Student: The target is 8-oxo-dGTP diphosphatase from a Verrucomicrobiales bacterium, with this sequence: MAETCSIQGRWKSSDSLTRALAGKPIDVAAGLVFRQQKLLITQRPSGKHLAGLWEFPGGKCEPDETFEECVVRELNEELCIEVEVVKFFEEVTHDYIDRIIRLKFFLCLLVKGEPQMVGCSAFKWATKDNLVKHTFPPADGRLLRRLVDTPSLWL

The starting design is a 68-residue minibinder: MDEEGAAALAMYLDDDEMTEQAERLVAKFGARIERLVLGMAESFRRRGKLQYYEFHMDLVRRLRRARQ

Predicted complex (target, then binder):
Amino acid sequence: MAETCSIQGRWKSSDSLTRALAGKPIDVAAGLVFRQQKLLITQRPSGKHLAGLWEFPGGKCEPDETFEECVVRELNEELCIEVEVVKFFEEVTHDYIDRIIRLKFFLCLLVKGEPQMVGCSAFKWATKDNLVKHTFPPADGRLLRRLVDTPSLWL
Amino acid sequence: MDEEGAAALAMYLDDDEMTEQAERLVAKFGARIERLVLGMAESFRRRGKLQYYEFHMDLVRRLRRARQ
Repeated sequence: MAETCSIQGRWKSSDSLTRALAGKPIDVAAGLVFRQQKLLITQRPSGKHLAGLWEFPGGKCEPDETFEECVVRELNEELCIEVEVVKFFEEVTHDYIDRIIRLKFFLCLLVKGEPQMVGCSAFKWATKDNLVKHTFPPADGRLLRRLVDTPSLWL
Repeated sequence: MDEEGAAALAMYLDDDEMTEQAERLVAKFGARIERLVLGMAESFRRRGKLQYYEFHMDLVRRLRRARQ
């Protein structure tokens, strides 16, 4: 009988070292910005993990900042655009080592400005059909399926 | 628990954040953290998840630098 590796991917809270070292959550917000039936995507700069992959603009929330406030601030800082948050769309949450990472995606409307490459190496307004031709980080897999499978977003 | 999903979220951390993470983890866990992360890396390697393996080996190298 072939032995399989034990599934011990997480520390248990009964360990006093584990309990003492639990970290604060990392909260991340990203914007799904639509304009004229196209979705804004940005490319990761060289020198970062996953460089050259495409993503949705956003970043880490600051202390006392809501996720919605975070996405508005990050889009302004990264792209010099002003957006209005329409609604929550998708959440991805996982434990990683001693912290919880929570990533929330919000549907947004462009209110003012044109994207500028302040914090990214490129941007593009993608159609639904073109979106799936770009390589995104694996964490975006469920989001991408949902975007493609929700035709009303693209009307 | 989806280990691949958790690691994929951690890959959003940039170079400076990864360095700070490594320093924090060494300060909190000492030598034990390297063994834990090596175990994670090997698990991904055995499953053929080379991008995740390489990410965790990068974290191991940062942990080693942080202990020097």

How does it sit?

Tutor: Every structure and binding effect here is computed, not measured. The binder has four helices. On the first, Leu9 lies against the target's strands around His94, and Tyr12 meets target Leu103. The second forms salt bridges, from Glu17 to target Lys60 and from Arg24 and Lys28 to target Asp98. On the third, Met40 covers target Tyr96 and Ile97. The fourth rests on target His49, Leu50 and Pro138, with its His56 hydrogen bonding to Tyr96. This design is the incumbent, the one to beat, until a step improves on it.

Student: Binder Phe55 packs against target His49. Does the change F55L favour binding or disfavour it?

Tutor: Neither, the prediction suggests. Leucine keeps that contact, so an aromatic ring seems unnecessary. The pose shifts, bringing binder Ala8 onto target His94 and Ile101, and Leu9 toward target Tyr96.

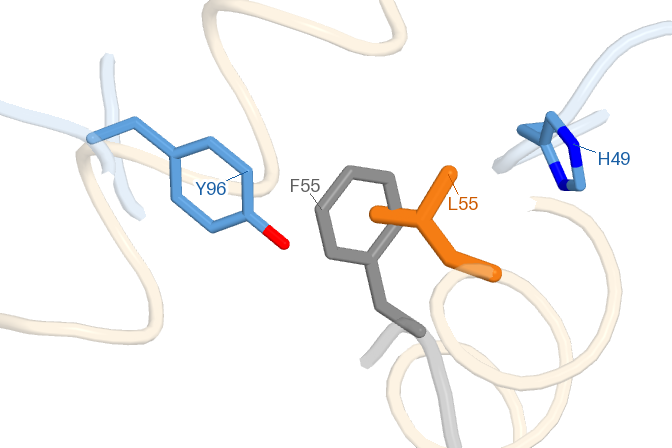
F55L near target His49 and Tyr96, with the old side chain gray, the new one orange and target residues blue. Dashes in these pictures mark polar contacts in a single prediction; the text follows the consensus of the predictions, so the two can differ.

Student: Binder Ala7 grazes target Tyr96. What is the net effect of A7M together with F55N, at that His49 contact?

Tutor: A net loss in predicted binding, with no reliable pose. Methionine may fit poorly, or asparagine may give up useful packing, but this step cannot separate them.

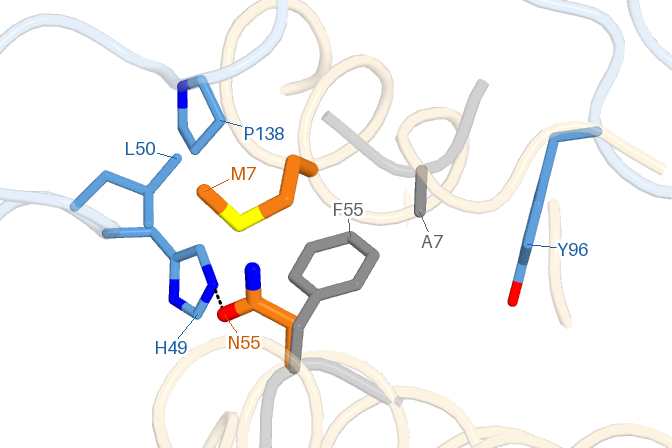
F55N and A7M, with target His49, Leu50, Tyr96 and Pro138.

Student: Binder Tyr12 rests on target Leu103, and Phe55 on His49. Would ordering Y12R with F55M give me a better binder?

Tutor: No, an equivalent one is expected. Met55 keeps the His49 contact. Arg12 still lies on Leu103, and adds a salt bridge to target Glu55 and a hydrogen bond to the backbone of target Phe56. The cost of taking a charge out of water may offset those bonds.

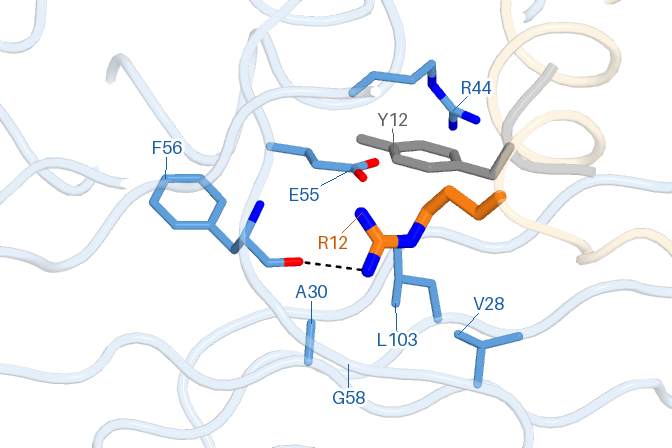
Y12R among target Val28, Arg44, Glu55, Phe56 and Leu103.

Student: Binder Arg46, on the third helix, has no lasting contact with the target. Does R46Y favour binding?

Tutor: It makes no apparent difference to predicted binding. Tyrosine finds no steady partner either.

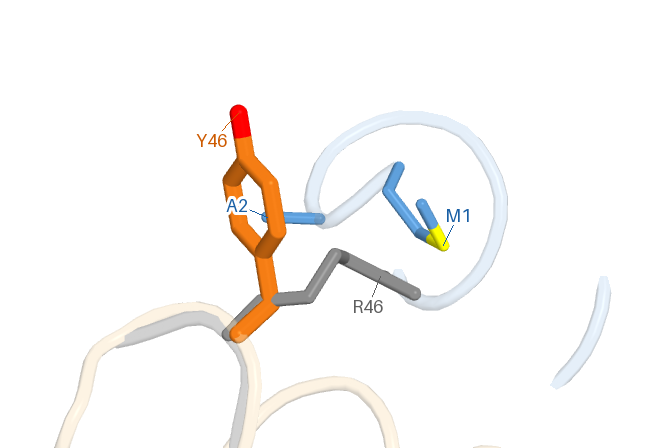
R46Y with target Met1 and Ala2, the old binder laid onto the new pose.

Student: Binder Gln21 brushes target Tyr96 and Arg99, and Ala7 brushes Tyr96. What is the net effect of A7M with Q21R?

Tutor: A computed net loss, and the complex becomes uncertain. Arginine would put positive charge near target Arg99, which could repel it. But A7M appears in both losing pairs so far, so it is also a suspect.

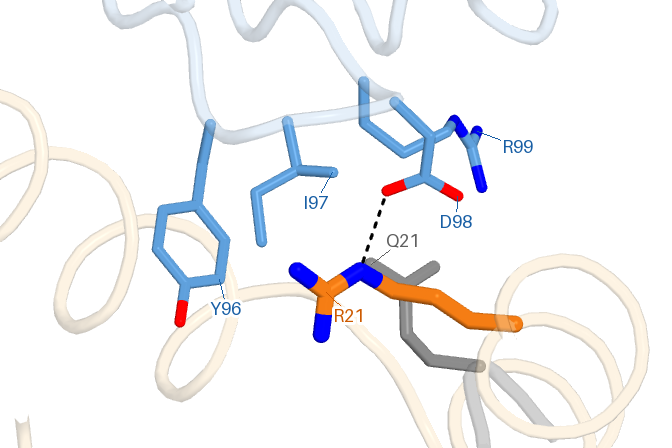
Q21R beside target Tyr96, Ile97, Asp98 and Arg99.

Student: Take binder Tyr12 again, on target Leu103. Would ordering Y12M improve on the incumbent?

Tutor: No, it is modelled as equivalent. Methionine only skims target Val28, Arg44 and Leu103, and binder Leu9 leaves target Val92 and Thr93. Close packing at position 12 apparently matters little in this design.

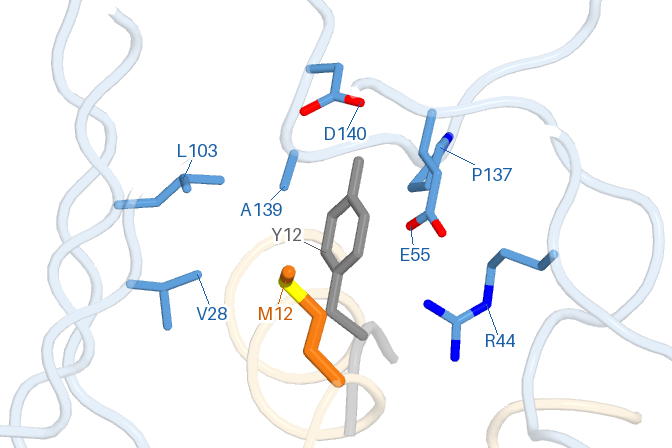
Y12M among target Val28, Arg44, Glu55 and Leu103.

Student: Does R46G with F55E favour binding or disfavour it? Binder Arg46 has no regular partner, while Phe55 has target His49.

Tutor: Neither, as predicted. Gly46 stays out of contact, and the binder's Glu55 packs on target Leu50 instead. The pose shifts, with binder Glu4 reaching target Ala139. Position 55 seems to accommodate even a charge.

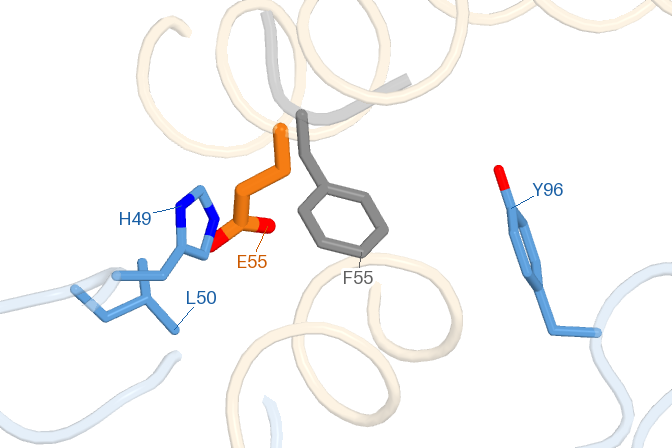
F55E near target His49, Leu50 and Tyr96.

Student: Binder Arg32, on the third helix, has no steady hold on the target. What is the net effect of R32K?

Tutor: No net effect is predicted. Lysine preserves the charge and likewise stays free. Elsewhere, binder Asp58 loses its hydrogen bond to target His49, which suggests that bond is dispensable.

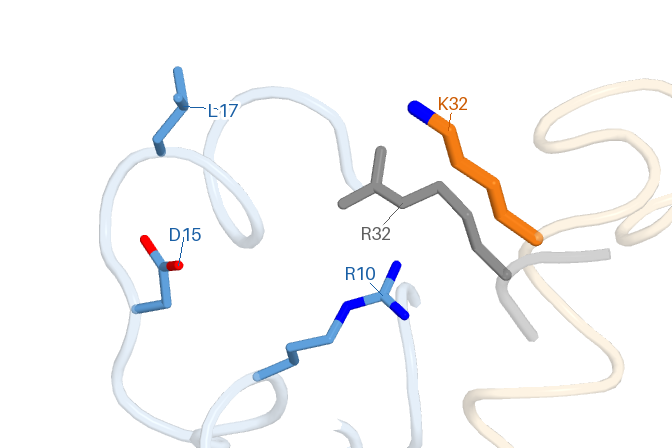
R32K with target Arg10, Asp15 and Leu17.

Student: Would ordering A7Y give me a better binder, given Ala7's light touch on target Tyr96?

Tutor: No, a comparable one by prediction. The binder shifts, and Tyr7 packs against target Leu50, Pro137 and Ala139, while binder Ala6 leaves target His94. The new packing may merely replace the old. Since tyrosine fits, bulk alone would not explain any trouble with A7M.

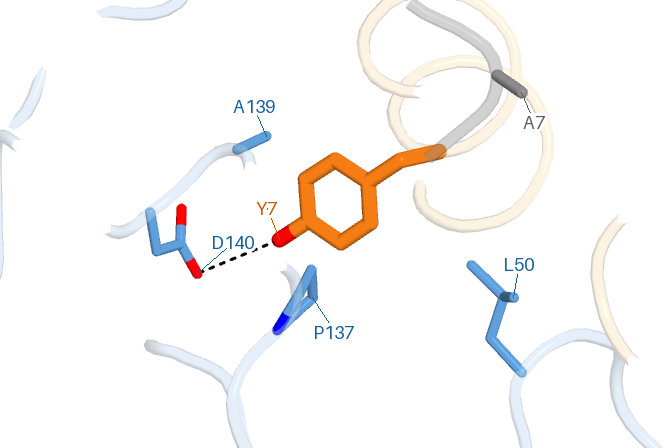
A7Y near target Leu50, Pro137 and Ala139, the old binder laid onto the new pose.

Student: Binder Glu3, early in the first helix, makes no persistent contact. Does E3A favour binding or disfavour it?

Tutor: Neither, it seems from the prediction. Alanine makes none either, so this charge probably contributes little in the present pose.

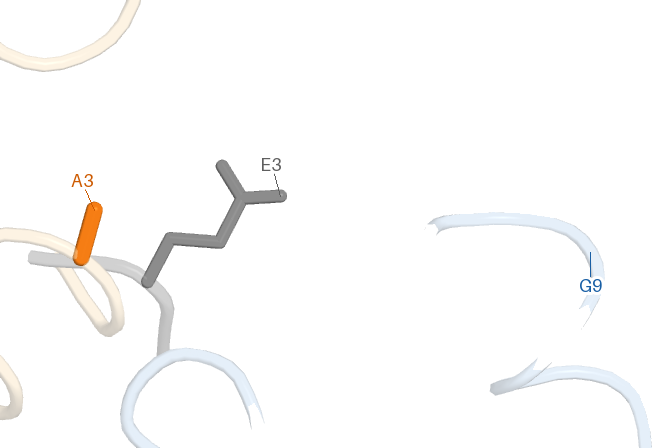
E3A with target Gly9.

Student: Binder Ala6 sits on target His94, and Gln21 lightly meets Tyr96 and Arg99. What is the net effect of A6N with Q21K?

Tutor: A large predicted loss, with no dependable pose. Asparagine is larger and more polar than alanine, and less suited to a helix. Lysine again brings positive charge toward Arg99. Either or both could be responsible.

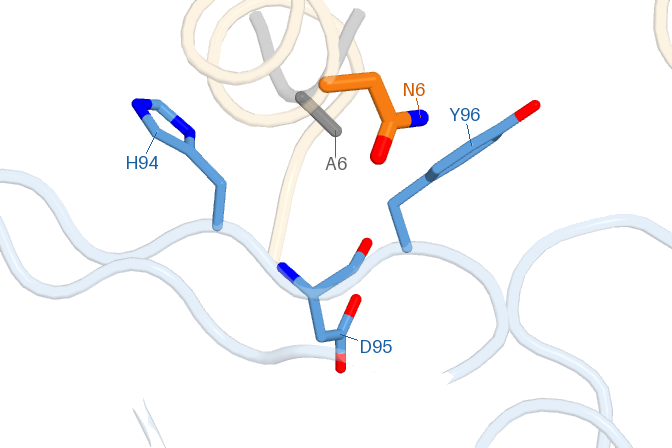
A6N beside target His94, Asp95 and Tyr96.

Student: Binder Leu9 nestles against target Val92, Thr93, His94, Ile101 and Leu103. Would ordering L9K give me a better binder?

Tutor: No, a far worse one is expected, and no convincing pose emerges. This change comes alone, so the loss belongs to it. The likely reason is that lysine forces a charge into a largely nonpolar patch.

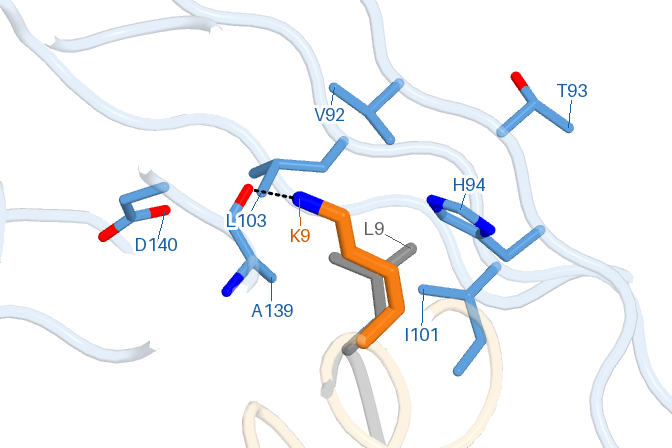
L9K among target Val92, Thr93, His94, Ile101 and Leu103.

Student: Binder Arg24 forms a salt bridge with target Asp98 and packs on Arg99, despite their like charges. Binder Leu59 just reaches target Tyr96 and Ile97. Does R24Q with L59Q favour binding or disfavour it?

Tutor: It strongly disfavours predicted binding, leaving the placement unresolved. Gln24 cannot form a salt bridge, and Gln59 makes a greasy position polar, which might also unsettle the binder's fold. Their shares are unknown.

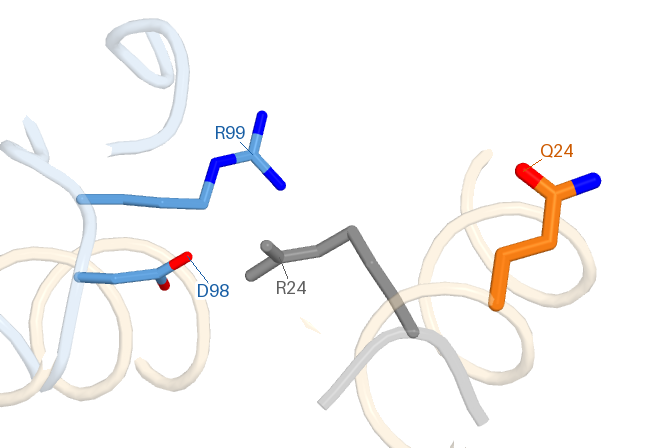
R24Q with target Asp98 and Arg99, the variant laid onto the earlier design's pose.

Student: Neither Arg32 nor Arg35 of the binder steadily engages the target. What is the net effect of R32K with R35S?

Tutor: None to speak of in the computed binding. Both replacements stay unengaged, and binder Leu9 slips off target Thr93 at no evident cost.

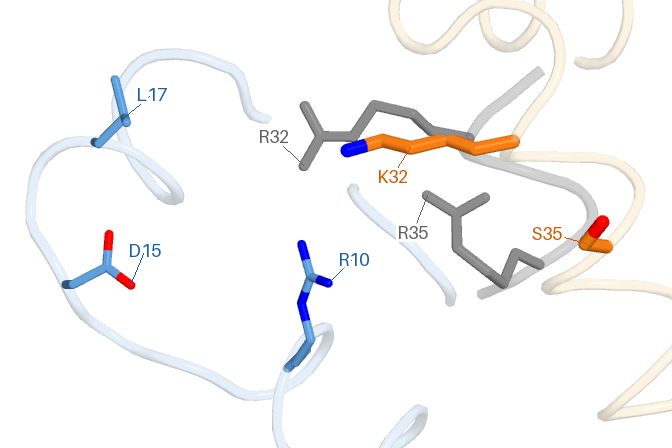
R32K and R35S, with target Arg10, Asp15 and Leu17.

Student: Binder Met1 has no stable contact, and Gln21 grazes target Tyr96 and Arg99. Would ordering M1V with Q21E give me a better binder?

Tutor: Yes, a far better one by prediction, and it becomes the incumbent with both changes. Glu21 packs on target Arg99 and forms a salt bridge with it, although the like-charged Asp98 is close. The pose shifts too. Binder Glu3 and Ala7 reach target Pro138, and Glu4 meets His94, while Ala6 leaves His94 and Leu9 leaves Val92 and Thr93.

Val1 remains unengaged, so charge pairing is the more plausible cause, and it fits the losses in steps containing Arg21 or Lys21. Still, no step changes position 21 alone.

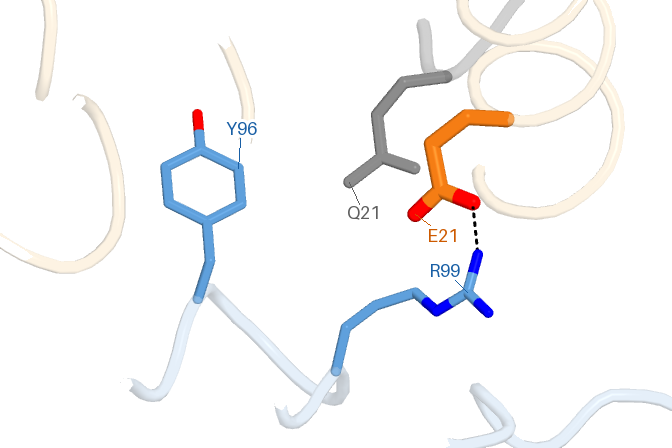
Q21E beside target Tyr96 and Arg99.

Student: In this incumbent, Arg67, near the binder's end, has no consistent target contact. Does R67L favour binding or disfavour it?

Tutor: Neither, according to the prediction. Leucine also stays clear, and although binder Leu59 now packs on target Tyr96, the change is not kept.

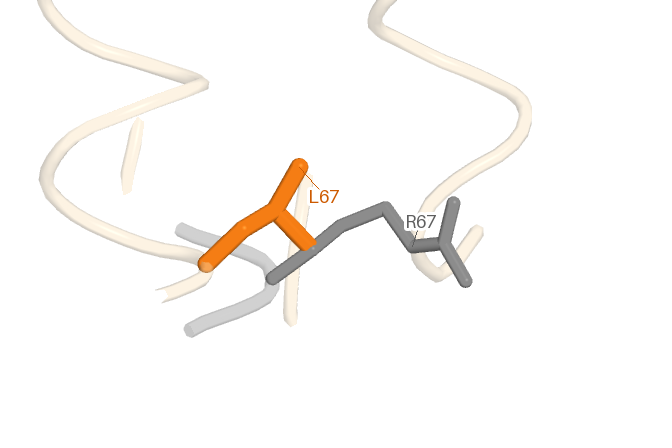
R67L, with no target residue close enough to be drawn.

Student: The incumbent's Tyr52 packs against target Leu50 and Pro138. What is the net effect of Y52L?

Tutor: A net gain in predicted binding, so it is carried forward. Leu52 only skims Leu50. Elsewhere, binder Tyr12 gains a backbone hydrogen bond to target Lys60, while Ala10 loses one to target Arg44 and Ile33 leaves target Ile97. The smaller side chain may let the binder settle better, but the contacts do not clearly explain the gain.

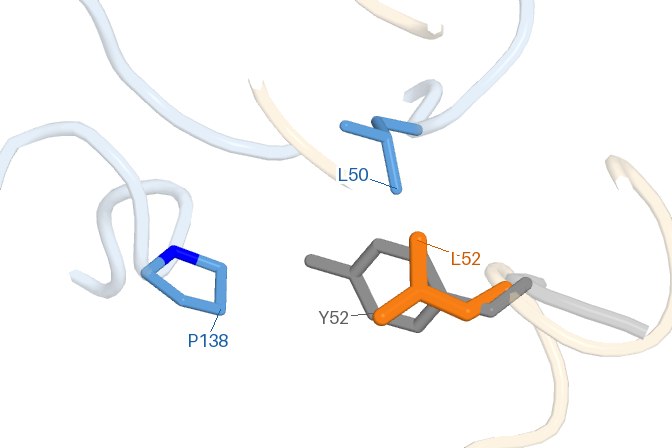
Y52L near target Leu50 and Pro138.

Student: Which design comes out best overall?

Tutor: The one carrying M1V, Q21E and Y52L, which has a confidently modelled interface and is predicted to bind far better than the start: VDEEGAAALAMYLDDDEMTEEAERLVAKFGARIERLVLGMAESFRRRGKLQLYEFHMDLVRRLRRARQ

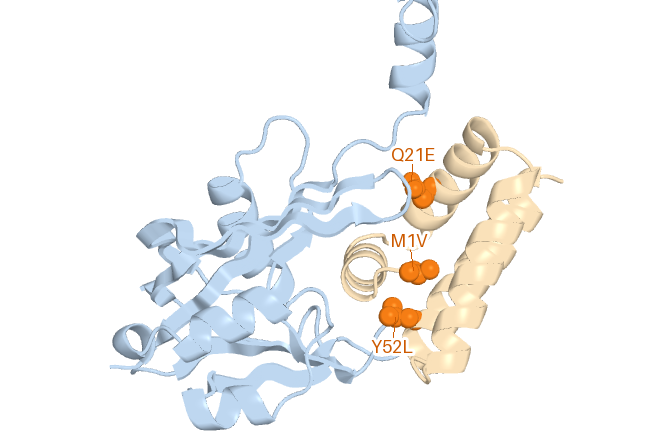
The whole final complex, with the target pale blue, the binder pale orange and side chains that differ from the start as orange spheres.

Student: So what does this target want from a binder?

Tutor: The predictions favour complementary charges at the target's Asp98 and Arg99, with an acid at binder position 21 facing Arg99, and Arg24 and Lys28 facing Asp98. They favour nonpolar cover for target Tyr96 and Ile97, supplied in the final design by Leu9, Leu25, Phe29 and Met40. Binder His56 hydrogen bonds to Tyr96, and Glu17 pairs with target Lys60, though of these supporting residues only Leu9 is ever changed. At position 52, leucine is preferred to tyrosine.

Positions 12 and 55 accept varied side chains, and the changes at 32, 35, 46 and 67, which lack steady contacts, bring no predicted benefit. The clearest thing to avoid is lysine at position 9. With less certainty, because they come in pairs, the predictions also argue against positive charge at 21, asparagine at 6, methionine at 7, and swapping Arg24 and Leu59 for glutamine.